# A minibinder against an actinomycete DUF402 protein

A tryptophan on a strand of the target, a DUF402 domain-containing protein from Actinomycetes, sat beside a helical stretch rich in alanine and larger nonpolar residues. A 73-residue minibinder was modelled with its β-sheet across this surface. All structures and effects described here came from computer prediction, not measurement.

Target sequence: MAPPTTTLLRYLYPDGRVQAALPLRMVEAPAGVVAGWLSSGSEIAYWATTEGEDPRAVPLDSRFHQHLTTAQRAWTGGSVLRVIPLAEPWQVLHFWNADGTFAGWYVNLESEKRRDRLGLVAVDWHLDVLISADFEAEWKDEDEAAAAVKTEYLRDEDLDHARRTGEAIMADPRSFIDALGRWDVTHSPAVSEPALTLPVGWDVL

Starting binder: MRISLPGAVIFLFFPDDKEMKVLFFIHKSDKSLEEARREVLEAIKENVDFESIEIEFSENDNFYIFKVNLKLK

The predicted pose of the binder on its target:
Amino acid sequence: MAPPTTTLLRYLYPDGRVQAALPLRMVEAPAGVVAGWLSSGSEIAYWATTEGEDPRAVPLDSRFHQHLTTAQRAWTGGSVLRVIPLAEPWQVLHFWNADGTFAGWYVNLESEKRRDRLGLVAVDWHLDVLISADFEAEWKDEDEAAAAVKTEYLRDEDLDHARRTGEAIMADPRSFIDALGRWDVTHSPAVSEPALTLPVGWDVL
Amino acid sequence: MRISLPGAVIFLFFPDDKEMKVLFFIHKSDKSLEEARREVLEAIKENVDFESIEIEFSENDNFYIFKVNLKLK
């Protein structure tokens, strides 16, 4: 059977409900790696308050004290290439500026991926490392990760794991990116690639 | 394939079916350099059947860093 041209990346809440669903257009990748584009304009599902608000618009001390849900929306950013080693507690997003120049890397710290009927499933650890195009690294969302642990949206041991992983990456971002491979050099966002839609059943495991 | 070394953060990459790259980050508070170097080599030899190995070493304030490039048999 031919390999699929698209897949679905989903993140789960601690109780197993779908937190996010991101359709990806796959590209060739080494064994054990899924690589794919989230195309600009694609339908996604993303976490939301019960009132339909972006959870990040809610003050941090309240954000995780409510029953969060999931809402469909369009991905309004530029196309993003995600490189996802399945057995690793991270993936790397690649961003380009509107003028086509490479903008940098975003290392999402997350569980190992599990394959399922629609694609891949992971748990987001709410902590990230930004790496600029000149290999300057910094933390992102440290305060959100801490808040998530306080309300059990994130386990202590997962945050500890994320911190150790991110600390290592920040110690030598260039070596990490070089070992991952220079996807930023060999790939670029396609201007004419069509937006993707969510598959039927995206909200059910 | 899994490579472990207690206390280390390890990144494992397979650029193709004949190459393997491993990055070891070992916190300086956990081990001496001599211990770290020996344990890195042991972890590789115990888990990987390689034709050749190249190891580059660097360090910063907090970490010993080993960049291992392997050509697989």
């Amino acid at each position: 059977m031919a390999p699929p041209t698209t897949t679905l990346l989903r993140y789960l809440y601690p109780d197993g409900r779908v937190q996010a669903a991101l359709p990806l257009r796959m590209v060739e990748a080494p064994a054990g790696v899924v690589a794919g584009w989230l195309s600009s304009g694609s339908e996604i599902a993303y976490w939301a308050t019960t009132e339909g608000e972006d959870p990040r618009a809610v003050p941090l001390d309240s954000r995780f004290h409510q029953h969060l849900t999931t809402a469909q929306r369009a991905w309004t950013g530029g196309s993003v290439l995600r490189v996802i080693p399945l057995a690793e507690p991270w993936q790397v997003l690649h961003f380009w500026n509107a003028d086509g120049t490479f903008a940098g890397w975003y290392v999402n710290l997350e569980s190992e991926k599990r394959r399922d009927r629609l694609g891949l499933v992971a748990v987001d650890w709410h902590l990230d490392v930004l790496i600029s195009a000149d290999f300057e690294a910094e933390w992102k969302d440290e305060d959100e990760a801490a808040a998530a642990v306080k309300t059990e949206y994130l386990r202590d041991e997962d945050l500890d794991h994320a911190r150790r992983t991110g600390e290592a990456i920040m110690a030598d971002p260039r070596s990490f990116i070089d070992a991952l491979g220079r996807w930023d050099v060999t790939h670029s966002p396609a201007v004419s690639e069509p937006a993707l839609t969510l598959p039927v059943g995206w909200d059910v495991l | 394939m899994r490579i472990s070394l207690p206390g280390a953060v390890i990144f494992l990459f397979f650029p193709d079916d004949k190459e393997m790259k491993v990055l070891f980050f070992i916190h300086k508070s956990d081990k001496s350099l001599e211990e770290a170097r020996r344990e890195v080599l042991e972890a590789i030899k115990e888990n990987v059947d390689f034709e050749s190995i190249e190891i580059e070493f660097s360090e910063n304030d907090n970490f010993y860093i080993f960049k291992v490039n392997l050509k697989l048999k």

Each step made replacements in the best binder so far, called the reference. Replacements came in pairs, so neither partner's effect was isolated.

## The sheet and its neighbouring loops

The first step made F13→W and K21→R. Binder F13 had nestled among target W90, F176, A179 and L180, while K21 lay against target A179. The pair was predicted to disfavor binding heavily and was dropped. No reliable binding arrangement emerged, so new contacts could not be assigned. Tryptophan may have been too bulky for the space phenylalanine filled.

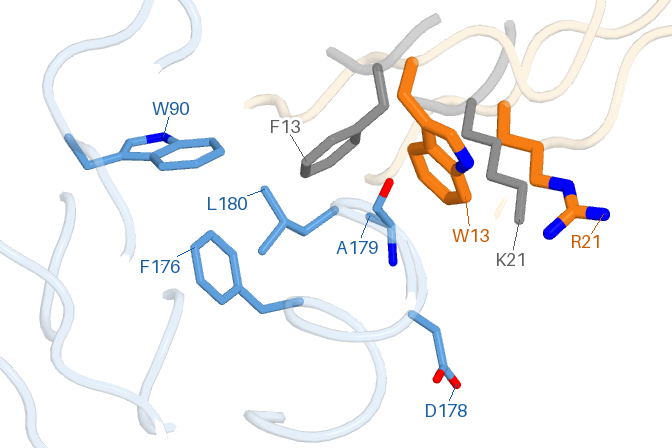
F13→W and K21→R near target W90, F176, A179 and L180, with old side chains gray, new ones orange and target residues blue. Each close-up shows one of several predicted models, with close polar atoms joined by dashes; a bond that most other predictions lack is treated as absent in the text.

Next came F14→I and F63→E. Binder F14 had grazed target P30, and F63 had covered target E167 and A171. This variant was modelled as engaging the target far less strongly than the reference, which stayed in place. Its position on the target was uncertain. A plausible cause was the exchange of a nonpolar ring for a negative charge beside the target's own glutamate.

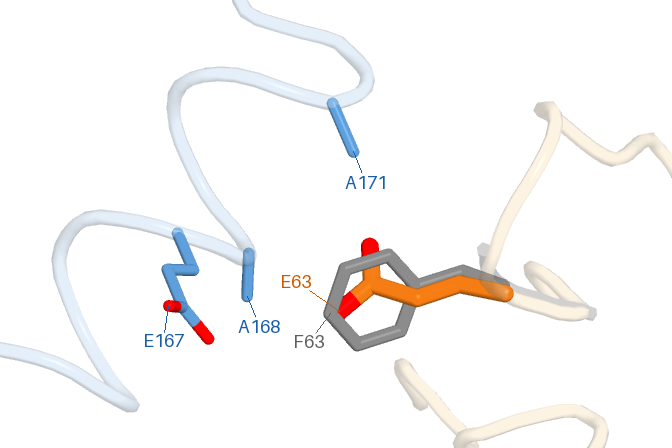
F63→E, laid onto the earlier design's pose, with target E167, A168 and A171.

F13→M and F25→Y altered the binder ring beside target W90 and another lying over target A168, A171 and D172. The target was predicted to find this a much looser partner, and neither replacement was kept. The model again settled on no dependable complex. Flexible methionine may have filled the space less well than a flat ring, or tyrosine's hydroxyl may have been poorly accommodated.

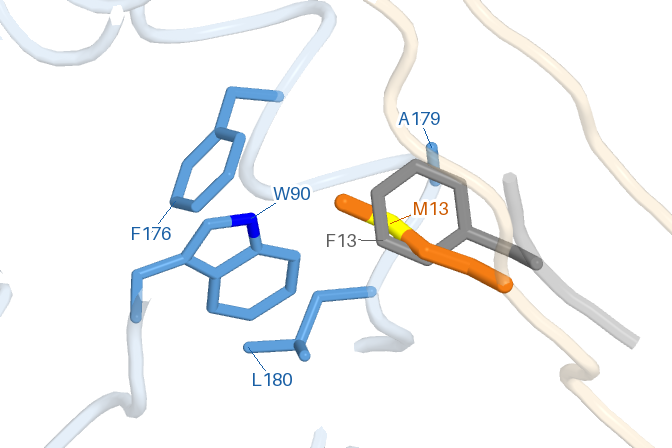
F13→M with target W90, F176, A179 and L180.

P15→K and K73→R changed two binder loop residues. P15 had only brushed target P30, and K73 had no persistent contact. Together they disfavored predicted binding and were discarded. K15 still skimmed P30, R73 stayed free, and binder L12 gained a backbone hydrogen bond to target E88. These contacts did not explain the decline, although removing proline can loosen a loop.

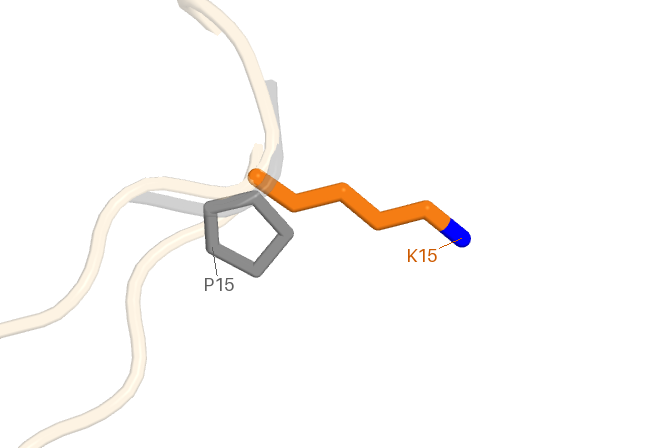
P15→K, with no target residue near enough to draw.

## The second strand and the target's helical face

The next step combined K21→I and H27→Y. Binder K21 had rested on target A179, while H27 had no steady partner. In the model, the variant engaged the target more strongly and became the reference. I21 kept the A179 contact and Y27 hydrogen-bonded to target E167, though binder N60 lost its bond to the backbone of target A171. Isoleucine may have offered a better nonpolar match for alanine, and tyrosine's longer reach may have brought a donor to the carboxylate.

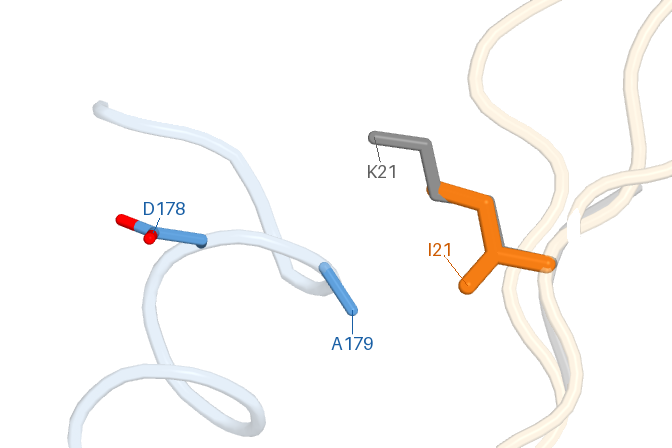
K21→I with target D178 and A179.

L23→F and Y27→F followed. Binder L23 had sat against target S175 and A179, and Y27 had bonded to target E167. A much looser partnership was predicted, so both were set aside. F23 retained leucine's partners, but F27, lacking the hydroxyl, lost the bond and leaned on target R164. Binder F25 also slipped off target D172. The missing bond, crowding at position 23, or both could have been responsible.

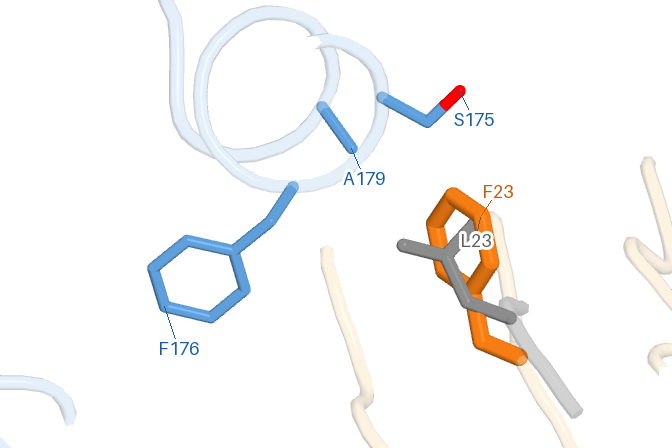
L23→F with target S175, F176 and A179.

V9→R and L23→M replaced the binder valine touching target R164 and A168 and the leucine over target S175 and A179. The computed effect on binding was strongly unfavorable, and the reference stood. No trustworthy placement was found. Arginine would have brought bulk and positive charge close to target R164, while methionine would have given up leucine's compact branching.

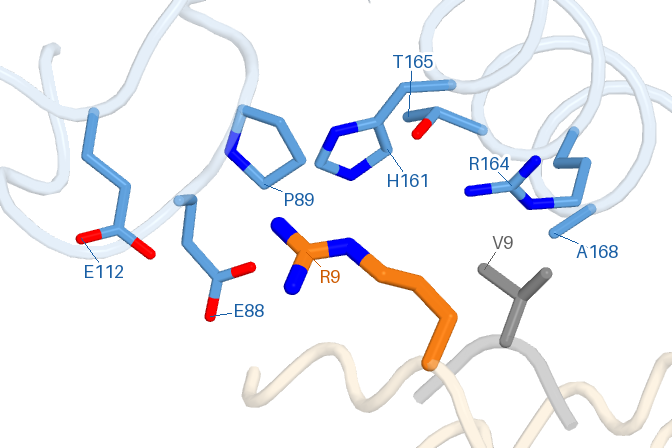
V9→R with surrounding target residues, including E88, R164, T165 and A168.

I21→Q and F25→I changed the binder residue on target A179 and the ring spanning target A168, A171 and D172. Predicted engagement was far weaker than the reference's, and the pair was dropped. Q21 only grazed target D178 and A179, and I25 reached just A168. Binder L23 lost target A179, and F63 lost target E167 and A168, although N60 regained its bond to target A171. A polar amide and a smaller side chain probably left the helical face poorly covered.

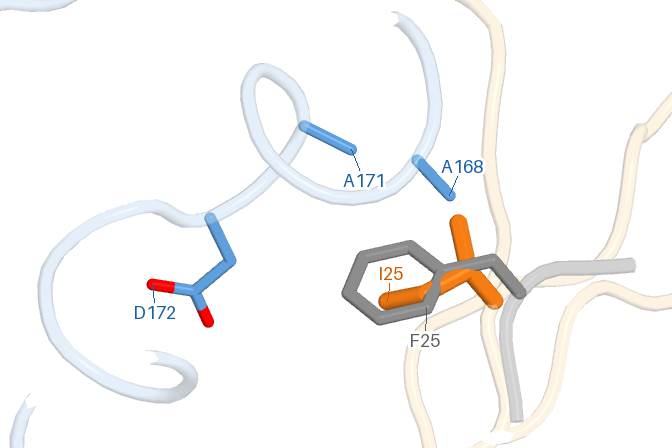
F25→I with target A168, A171 and D172.

## The margins of the interface

F14→V and N60→G shortened binder residues that lightly touched target P30 and A171, respectively. The target was expected to find this an essentially unchanged partner, and the reference was retained. V14 still brushed P30, while G60 made no lasting contact. Both side chains seemed dispensable. This tolerance also made F63→E the likelier source of trouble in the earlier pairing with F14→I.

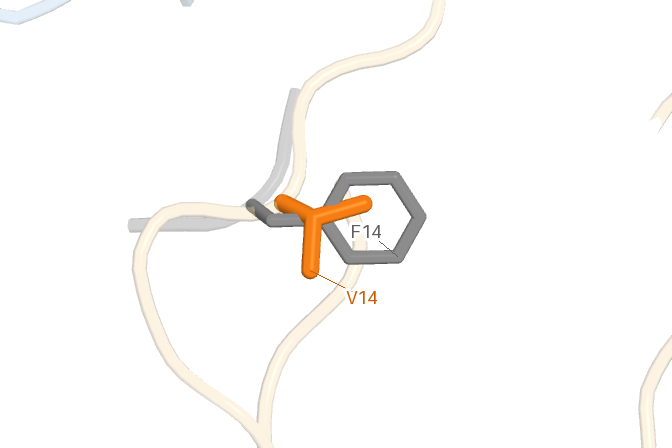
F14→V, with no target residue within drawing range.

L12→V and I26→V trimmed two binder strand residues. L12 had skimmed target E88, and I26 had no regular contact. The pair favored binding in the prediction and joined I21 and Y27 in the new reference. V12 still skimmed E88 and V26 remained uninvolved, so the contacts offered no explanation. Valine suits β-strands, and the benefit may have arisen within the binder's own fold.

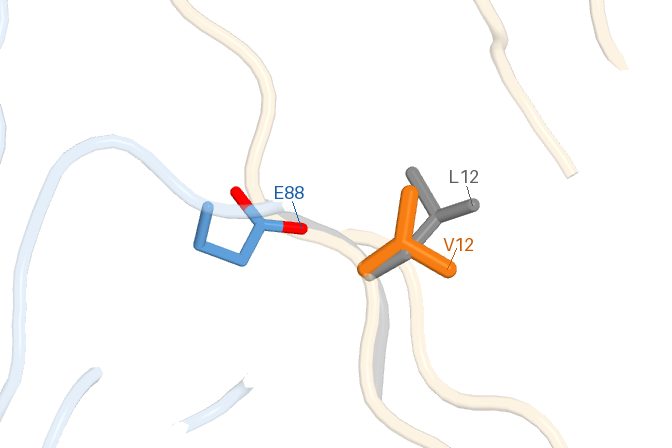
L12→V with target E88.

D16→S and D17→E altered binder loop residues that had no stable contact with the target. The variant was computed to engage far less strongly and was not kept. It yielded no credible complex, a result the old contacts could not explain. Aspartates often stabilize turns by bonding to nearby backbone, so the loop's shape may have suffered.

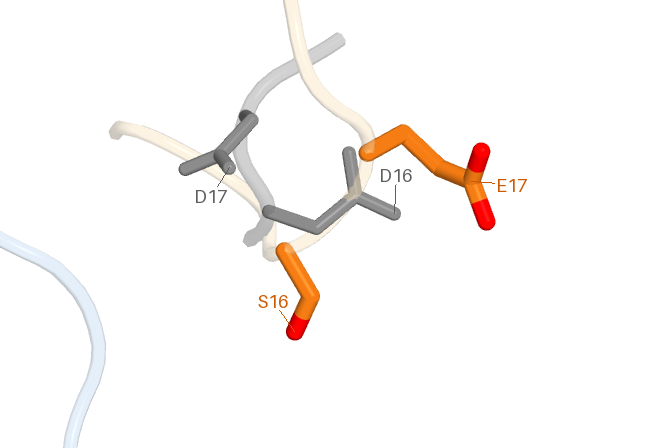
D16→S and D17→E, with no target residue close enough to show.

## The aromatic patch and the strands around it

F13→L and P15→Y replaced the binder ring among target W90, F176, A179 and L180 and the proline near target P30. The model made this a much looser partner, leaving the reference unchanged. L13 kept the other neighbours but lost F176, while Y15 hydrogen-bonded to the backbone of target D178. Binder L23 came away from target S175, and F25 from target A171 and D172. Together with the tryptophan and methionine variants, this suggested that phenylalanine's particular shape mattered at position 13.

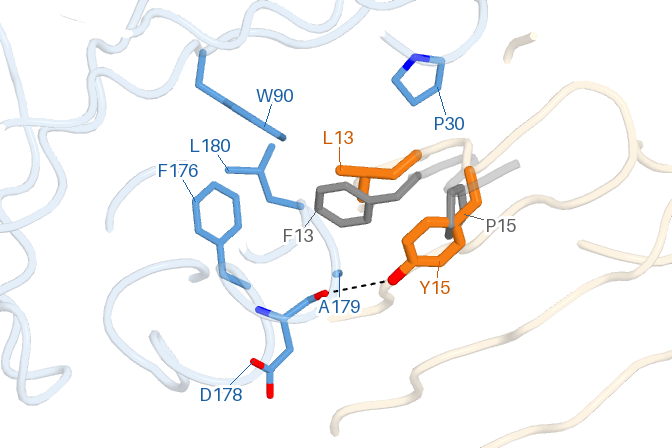
F13→L and P15→Y with target P30, W90, F176, D178, A179 and L180.

L23→K and F63→I changed the binder leucine against target S175 and A179 and the ring over target E167, A168 and A171. They were predicted to disfavor binding sharply and were discarded. The binder could not be placed reliably. Lysine may have buried a charge, and isoleucine may have covered too little of the helix.

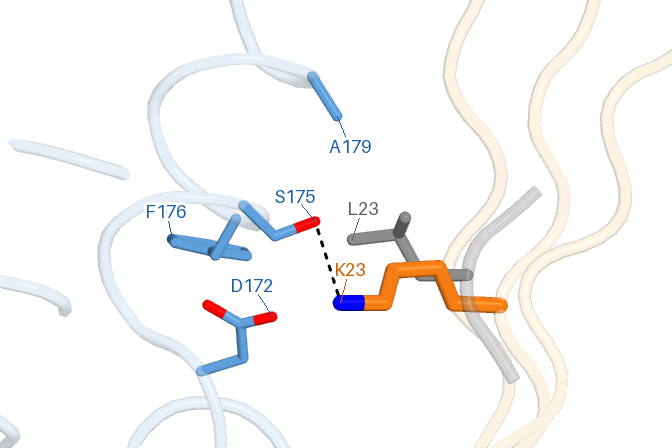
L23→K with target D172, S175, F176 and A179.

V9→L and I10→V came next. Binder V9 had contacted target R164 and A168, while I10 had just brushed target E88. Modelled engagement was far weaker, and neither was adopted. Both new residues kept their predecessors' partners. Binder F11 gained contact with E88, V12 made a backbone hydrogen bond to it, and N62 bonded to target E167. However, F25 lost target D172 and Y27 lost its bond to E167. The larger leucine may have shifted the sheet, a cost the new contacts apparently did not repay.

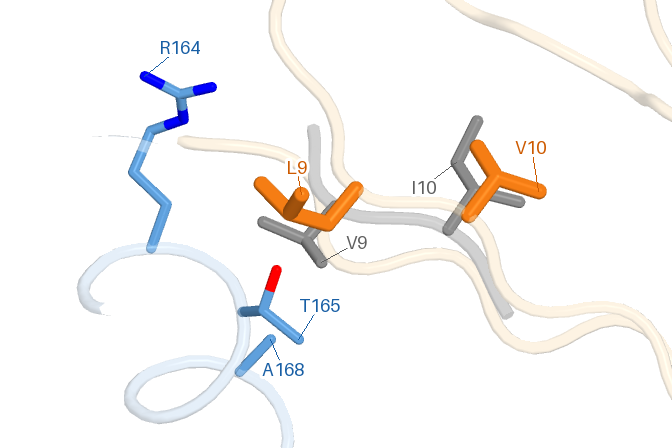
V9→L and I10→V with target R164, T165 and A168.

R2→N and I21→F replaced the binder arginine that formed a salt bridge with target E112 and the isoleucine on target A179. The target was predicted to find the variant a looser partner, and it was set aside. N2 made no steady contact, while F21 stayed on A179. Binder K67 gained a salt bridge to target D172 and contact with target S175. Losing the original charge pair, or fitting a bulky ring at position 21, may have outweighed those gains.

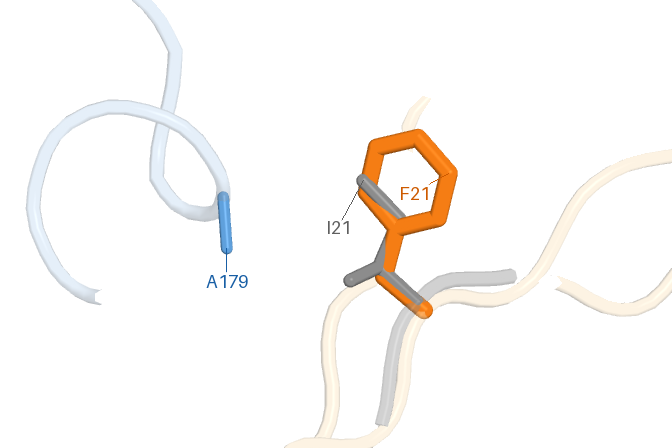
I21→F with target A179.

## What the target asks of a binder

The best design carried L12→V, K21→I, I26→V and H27→Y. It was predicted to bind far better than the starting binder, with a confidently modelled interface.

Final binder: MRISLPGAVIFVFFPDDKEMIVLFFVYKSDKSLEEARREVLEAIKENVDFESIEIEFSENDNFYIFKVNLKLK

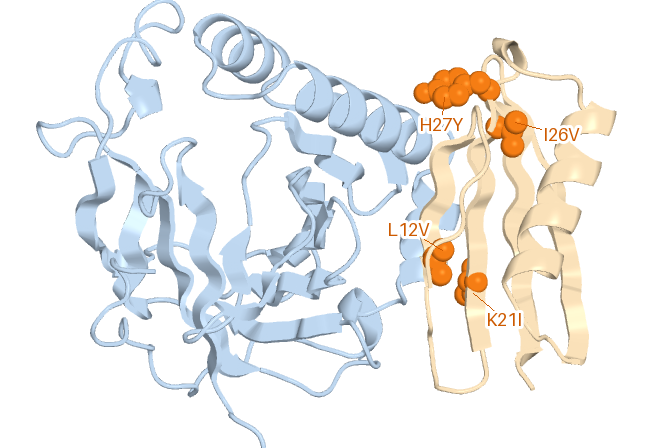
The final complex, with the target pale blue, the binder pale orange and side chains differing from the start as orange spheres.

The predictions favored a closely fitted nonpolar sheet. Binder F11, never replaced, lay against target W90, T165, A168, I169 and F176, while F13 met W90, F176, A179 and L180. Binder F25 and F63 spread flat rings over target A168 and A171, whose small side chains left room for them. Compact aliphatic residues suited binder position 9, by target R164 and A168, and positions 21 and 23, by target A179.

At the edges, the favored design offered binder Y27 as a hydrogen-bond donor to target E167 and R2 as a positive partner for target E112. Away from the main contacts, it had valines at binder positions 12 and 26 and kept P15, D16 and D17 in the loop.

With the caution that every replacement had a partner, the predictions argued against adding charge to the nonpolar face, enlarging V9 or L23, exchanging F13, F25 or F63, and accepting new peripheral hydrogen bonds at the expense of close contact along the target's helical face.